# Review of a minibinder against a Corynebacterium phenylacetic acid degradation protein

The target is a phenylacetic acid degradation protein from Corynebacterium. The site lies mostly on its beta strands and adjoining loops, where hydrophobic side chains sit among charged ones.

Target sequence: MTTEHPILAPGVAEGPEFTHVRTMFDGDRATAEIGAKITALDAGTCEGHFTIRPEMCNGHGTAQGGYLYMFADSIFAGACNSGGDLAVAAHNSIHYIAPAFEGDVVDGVGITRQAWGRNGVVDVTLSIKGKPIAEFRGTFRVLPSKPQNRNA

Starting binder, 79 residues: QPRWRLTRVRRVRIDGVWITFSLFRARGRDSRRIRVRVSARQRELLDARARAELAERIARAARAEGAADVDELLADVLR

Computed backbone of the complex, before any changes:
């Protein structure tokens, strides 16, 4: 009955306005597999962290950028879906600033920067011990109030 | 529980640590209420003096947003 969610920390996304966000993360095996935790999510923002494991690193001991991208994408998805409406990604980019190494805890903070009509932009900053290591920008589109007829 | 709207984000550097804090305004009839959130993980990187500096920067941003009771807001954030 009181099972800890593999991604969402206790208290996160618990209101009825977040049902679609909880459904999205309930099925997100990729985010769960990297051990990411979402620690805050509301009103166009999302925060979380994960720890770099040895199998995420290349032969030089630095984390593969794909893991950082995937984590940033999860934070982005949390942020753009925290506005009460279902939203999907349209376009994403990332700039890598500094390396991450095995054992580093990567923090992510995702913030909706602008929204207009059904569109919006979210910035995600990844950092280690308060030092930025990557900047991610994603654009999203809120789905129509009558969604396209589709099964999951 | 009121619905919240993100109204402002600030990034500040304190003792070499970048801190992001977000201000939210309540929707509806309580729209003058302001709430602030700062990552617990980021806050834990700061000692007591640096947390006092963070509190002052939060207070300044909250006043600029028209917060009615900054002391109450800070008590909630810095618990």
């Amino acid at each position: 009955m009181t099972t800890e969610h593999p991604i969402l920390a206790p208290g996160v996304a618990e209101g009825p306005e977040f049902t679609h966000v909880r459904t999205m993360f309930d099925g997100d095996r990729a985010t769960a597999e990297i051990g990411a935790k979402i620690t805050a999510l509301d009103a166009g923002t999302c925060e979380g962290h994960f720890t770099i494991r040895p199998e995420m690193c290349n032969g030089h001991g630095t984390a593969q950028g794909g893991y950082l991208y995937m984590f940033a994408d999860s934070i982005f998805a949390g942020a753009c879906n925290s506005g009460g409406d279902l939203a999907v990604a349209a376009h994403n980019s990332i700039h890598y600033i500094a390396p991450a190494f095995e054992g580093d805890v990567v923090d992510g903070v995702g913030i909706t920067r602008q929204a207009w009509g059904r569109n919006g932009v979210v910035d995600v900053t990844l950092s280690i011990k308060g030092k930025p290591i990557a900047e991610f920008r994603g654009t999203f589109r809120v789905l129509p109030s009558k969604p396209q007829n589709r099964n999951a | 529980q009121p619905r919240w709207r993100l109204t402002r984000v600030r990034r500040v550097r304190i003792d070499g640590v970048w801190i992001t804090f977000s201000l939210f305004r309540a929707r509806g009839r309580d729209s003058r209420r302001i709430r602030v959130r700062v990552s617990a993980r980021q806050r834990e990187l700061l000692d007591a003096r640096a947390r006092a500096e963070l509190a002052e920067r939060i207070a300044r941003a909250a006043r600029a947003e028209g917060a009615a009771d900054v002391d109450e807001l800070l008590a909630d954030v810095l618990r």

At the start, binder strand residues L6, V9, T20 and F24 cover target A43, T45, V109 and I111, while binder W18 lies against target G130 and P132. Binder R11, R37 and R41 form salt bridges with target E135, E47 and D107, respectively. All structures and binding effects described here are computed predictions, not laboratory measurements.

Round 1. Q1S+V17I ranks better than the starting design, and both changes carry forward. Binder S1 grazes target E17, where glutamine had no lasting contact. On the binder's second strand, I17 keeps valine's light contact with target G130 and also reaches K129. The extra reach may help, but neither change is tested alone.

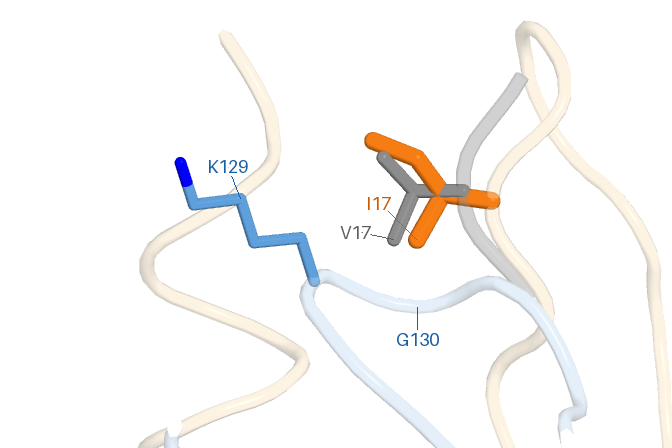
V17I beside target K129 and G130, with the old side chain gray, the new one orange and target residues blue. Throughout, dashed lines are the polar contacts of just the one model drawn; some don't hold up in repeat predictions, and the text doesn't count them.

Round 2. W4Y+T20L+F24L ranks far worse than the best design so far and is dropped. Before the changes, these strand residues cover two patches: W4 brushes target D42 and A43, F24 rests on target A43 and T45, and T20 lies against target V109 and I111. The variant cannot be placed reliably. Both leucines are hydrophobic, so shape may matter here as well as greasiness.

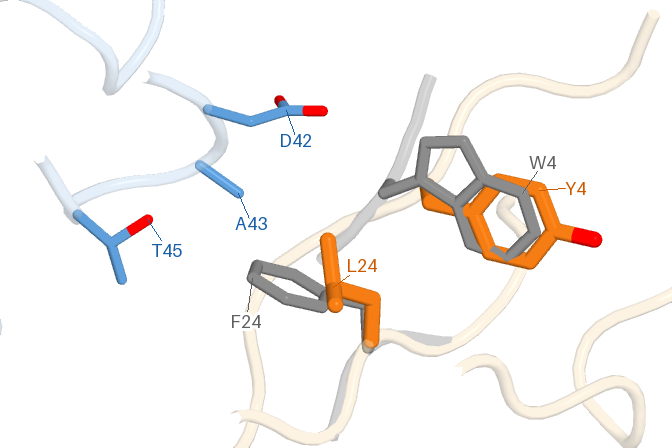
F24L and W4Y overlaid on the earlier pose, with target D42, A43 and T45.

Round 3. L6W+S22G is expected to be a much weaker binder and is set aside. On the binder's first strand, L6 sits against target T45, while S22 on the second just reaches target I111. No dependable binding mode remains. Tryptophan may crowd the interface, and glycine may loosen the strand.

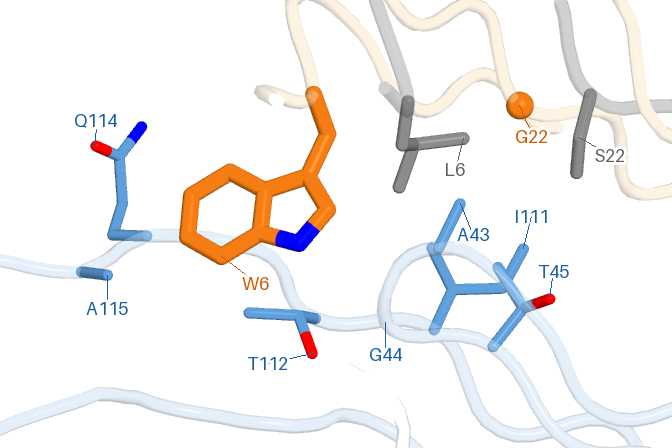
L6W and S22G near target A43, T45, I111 and T112.

Round 4. L6S+W18K+T20K ranks far worse and is discarded. Binder L6 and T20 cover target T45, V109 and I111, while W18 rests on target P132 and shares a backbone hydrogen bond with G130. The variant's placement is uncertain. A small polar group and two charges plausibly suit this largely nonpolar surface poorly.

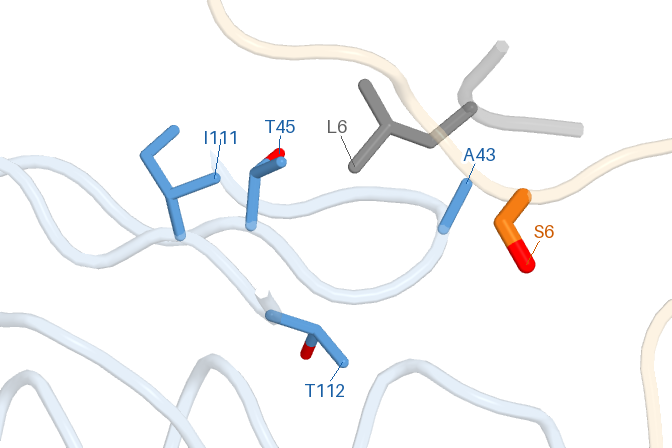
L6S overlaid on the earlier pose, with target A43, T45, I111 and T112.

Round 5. P2A+T7V+S22V ranks better and becomes the best design so far. In the binder's opening loop, A2 gives up proline's packing against target A43 and G83 and only skims E17. Binder position 7 stays out of steady contact, and position 22 still grazes target I111. The contacts do not explain the gain, although valines favor strands and may steady the binder's sheet.

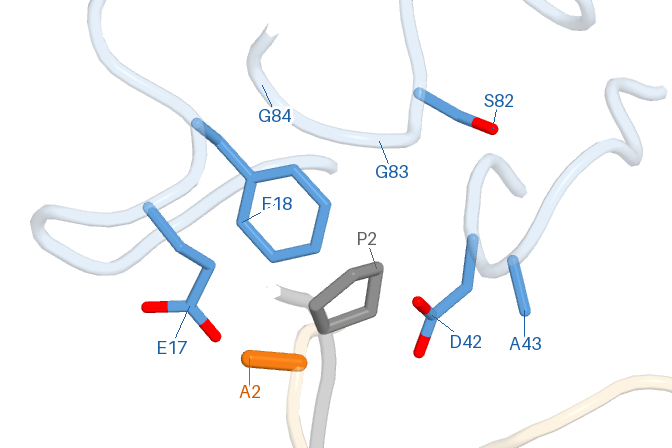
P2A among target E17, A43, G83 and their neighbors.

Round 6. With F24A+I34G+L45P, the design ranks far worse, and the changes are dropped. Alanine removes the ring that covers target A43 and T45, and proline replaces a helix leucine resting on target K129. Binder I34, on the third strand, has no steady target partner. No reliable complex emerges, perhaps through lost packing, or because glycine and proline disturb the fold.

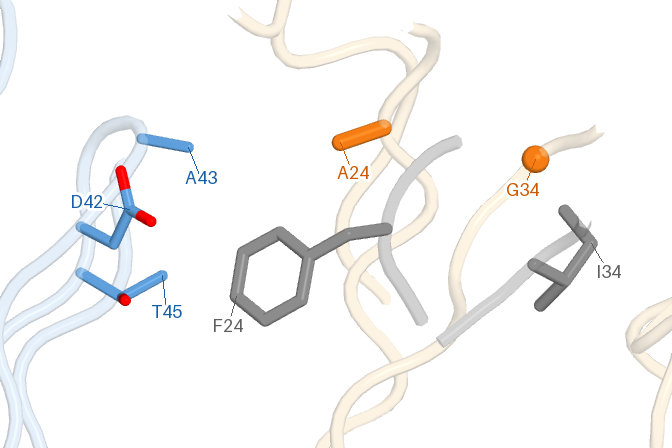
F24A and I34G overlaid on the earlier pose, with target D42, A43 and T45.

Round 7. L6M+R37V+R41Y is expected to bind much more weakly and is not kept. Binder R37, on the third strand, lies against target A40, hydrogen bonds to T45 and pairs with E47. Binder R41, on the first helix, contacts target H49 and V105 and pairs with D107. Neither replacement can form a salt bridge, which may explain why no clear pose appears, though methionine could also alter packing at target T45.

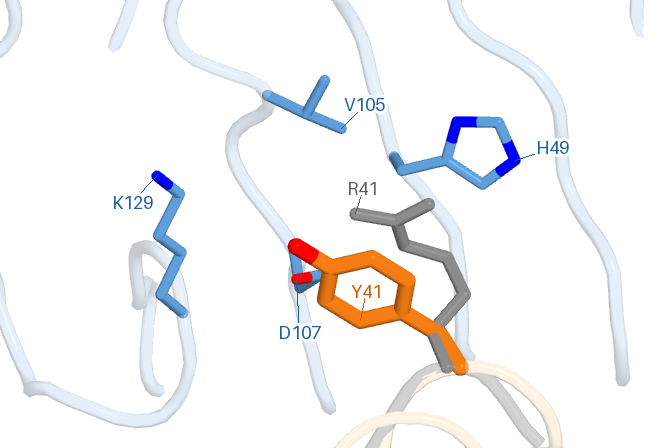
R41Y overlaid on the earlier pose, with target H49, V105, D107 and K129.

Round 8. A2P+R41E ranks far worse and is rejected. The variant has no trustworthy pose. Proline replaces an alanine that skims target E17, but earlier designs accommodate it. Suspicion therefore falls on binder E41, which would put a negative charge beside target D107 in place of a salt bridge.

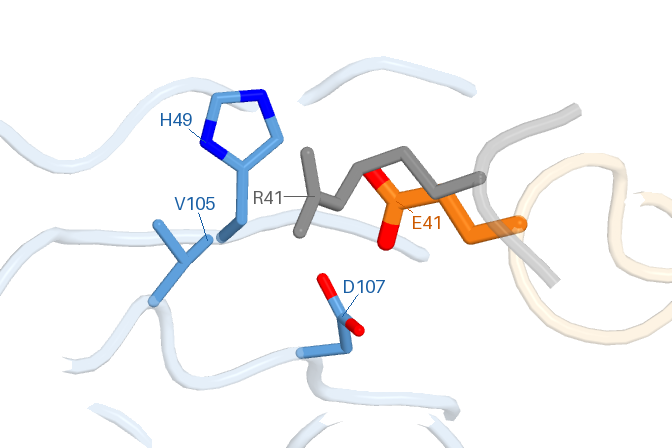
R41E with target H49, V105 and D107.

Round 9. G16A+Q42G ranks worse, so the best design so far stands. In a binder loop, A16 brushes target G130 and K131 just as glycine does. In the first helix, G42 loses glutamine's faint contact with target V109. These differences are small, so the cost may lie in the backbone: glycine often suits turns but destabilizes helices.

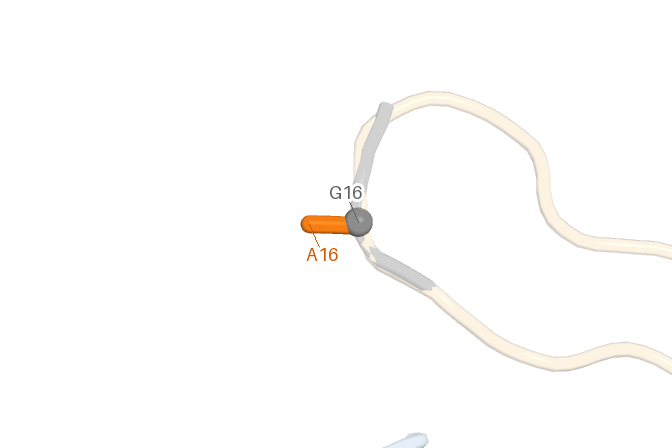
G16A, with no target residue near enough to draw.

Round 10. S1R+A2N ranks about the same and is not adopted. In the best design so far, S1 lies against target E17 and F18 and makes a backbone hydrogen bond to D42, whereas R1 merely grazes E17. Binder N2 replaces alanine's light touch on target E17 with packing on A43 and hydrogen bonds to D42 and the S82 backbone. Gains and losses appear to cancel.

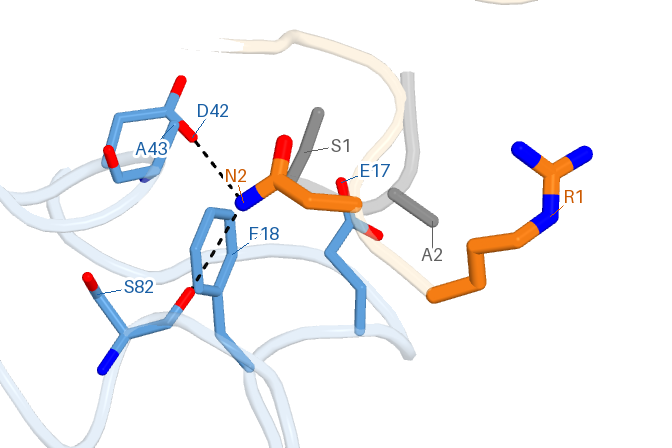
S1R and A2N, with the old binder overlaid on the new pose, near target E17, F18, D42, A43 and S82.

Round 11. R13D+S39N is expected to be a much stronger binder, and both changes carry forward. Binder loop residue S39 hardly reaches target E47, but the longer asparagine hydrogen bonds to it and packs against V109. Elsewhere, binder R11 gains a hydrogen bond to target T125, and binder G16 a backbone hydrogen bond to target K131. N39 offers the most direct explanation. Position 13 has no steady target contact before or after, but its charge reversal could contribute indirectly.

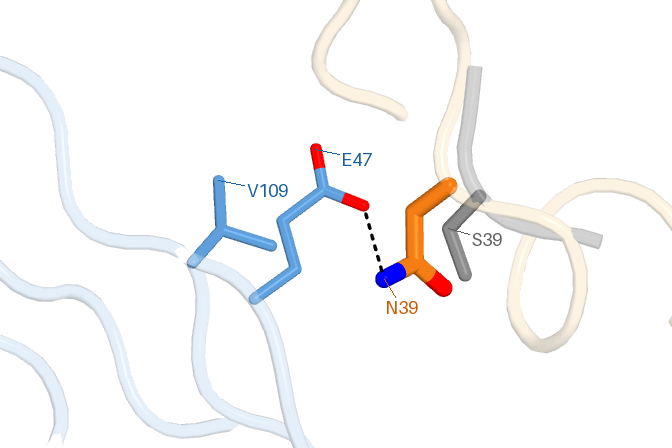
S39N with target E47 and V109.

Round 12. W18D+D76A ranks far worse and is dropped. Binder D18 keeps neither tryptophan's backbone hydrogen bond with target G130 nor its packing on P132. Position 76, in the binder's third helix, has no steady target contact in either form. The lost contacts may matter, but an indirect effect of D76A cannot be excluded.

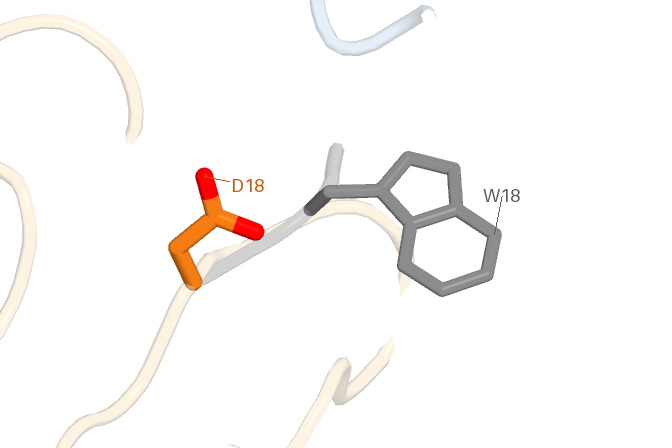
W18D, with the old binder overlaid on the new pose and no target residue near enough to draw.

Round 13. For W18F+F24H+R41K, much weaker binding is predicted, and nothing is kept. The original residues engage target G130 and P132, A43 and T45, and the D107 patch, respectively, and the variant finds no convincing placement. Histidine is more polar than phenylalanine, and lysine lacks arginine's flat hydrogen-bonding head. Either difference could matter, as could the smaller ring at position 18.

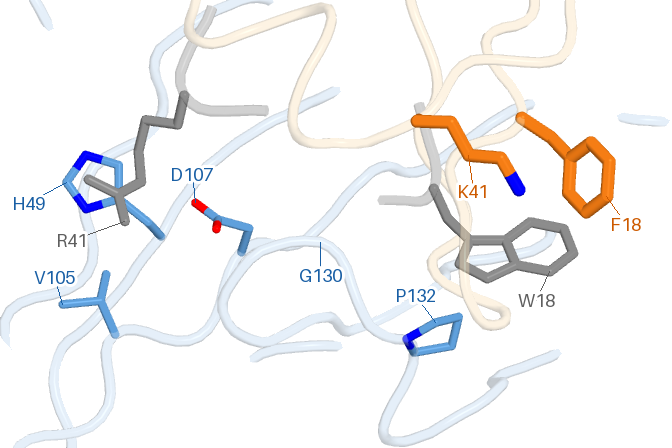
R41K and W18F overlaid on the earlier pose, with target H49, V105, D107, G130 and P132.

Round 14. I17V+W18D ranks about level with the best design so far and is not adopted. Binder position 17 still brushes target G130, and binder T20 gains packing on target I111. This time D18 keeps both the backbone hydrogen bond with target G130 and the contact with P132. Tryptophan thus seems dispensable in this setting, which suggests that the loss in round 12 depends on D76A or on the neighbor at position 17.

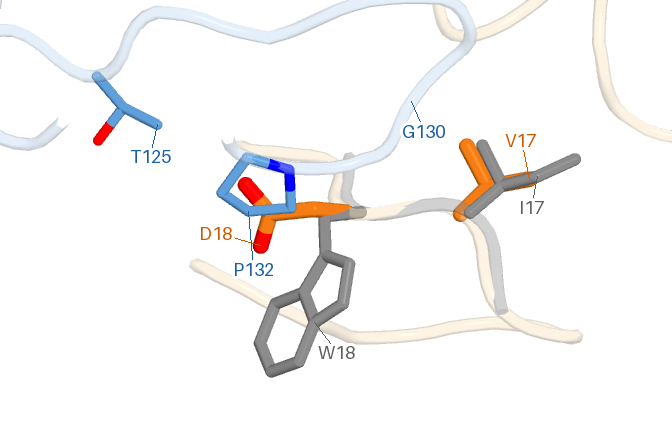
W18D and I17V with target T125, G130 and P132.

Round 15. V9W+G16Q ranks far worse and is discarded. Binder V9, on the first strand, sits against target I111, and G16 makes its backbone hydrogen bond to target K131. The variant cannot be positioned with confidence. Tryptophan may be too bulky for the space, and glutamine may strain a loop suited to glycine.

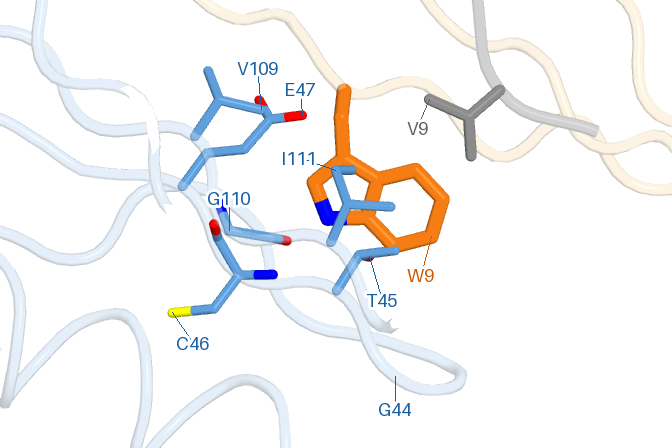
V9W overlaid on the earlier pose, near target T45, E47, V109 and I111.

Round 16. V9I+W18L is expected to be a far weaker binder and is set aside. The old residues meet target I111, G130 and P132, while the new pair yields no reliable pose. Since position 18 can accept aspartate, a tight fit at position 9 is a reasonable guess, although leucine may carry its own cost.

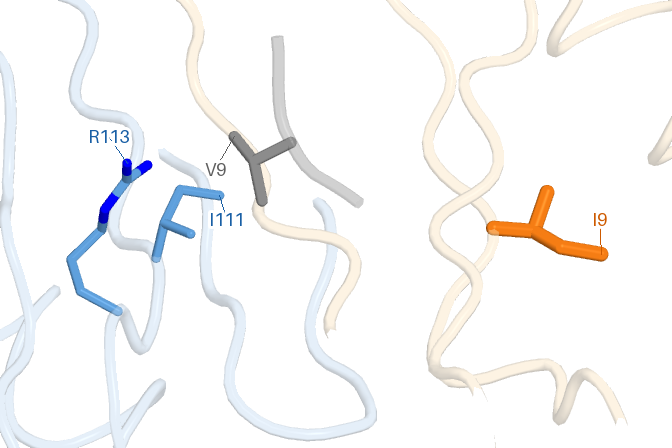
V9I overlaid on the earlier pose, with target I111 and R113.

Round 17. R11M+L45E ranks far worse and is dropped. Methionine on the first strand cannot reproduce arginine's salt bridge with target E135 or its hydrogen bond to T125. Glutamate replaces the helix leucine resting on target K129. Despite the possible charge pairing there, no dependable complex is predicted, and either change could be responsible.

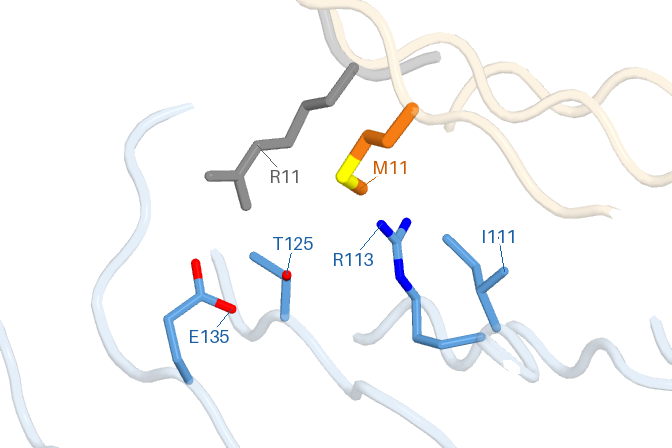
R11M with target I111, R113, T125 and E135.

The best design overall comes from round 11 and carries Q1S+P2A+T7V+R13D+V17I+S22V+S39N. It ranks far better than the start, and its interface is predicted with confidence.

Final sequence: SARWRLVRVRRVDIDGIWITFVLFRARGRDSRRIRVRVNARQRELLDARARAELAERIARAARAEGAADVDELLADVLR

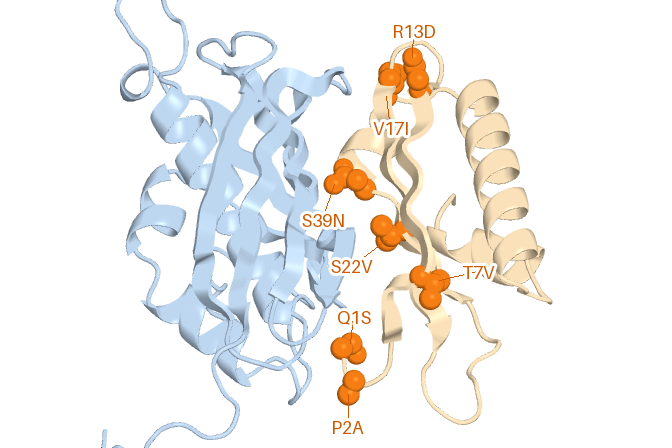
The final complex, with the target pale blue, the binder pale orange and side chains that differ from the start as orange spheres.

The predictions favor a binder sheet with closely fitted, uncharged side chains: L6 and F24 over the target's A43 and T45 patch, V9 on target I111, and T20 on target V109. Around these, they favor arginines at binder positions 11, 37 and 41, facing target E135, E47 and D107, and a leucine at 45 against target K129. Asparagine at binder 39, reaching target E47 and V109, accompanies the largest gain. Binder G16 and position 18 supply backbone hydrogen bonds to target K131 and G130, and keeping the latter bond may matter more than keeping tryptophan.

The binder's first two positions tolerate variety. The predictions disfavor designs that enlarge positions 6 or 9, replace F24 or the interface arginines, or put glycine or proline into strands and helices. Because every round combines changes, these preferences for individual positions remain inferences.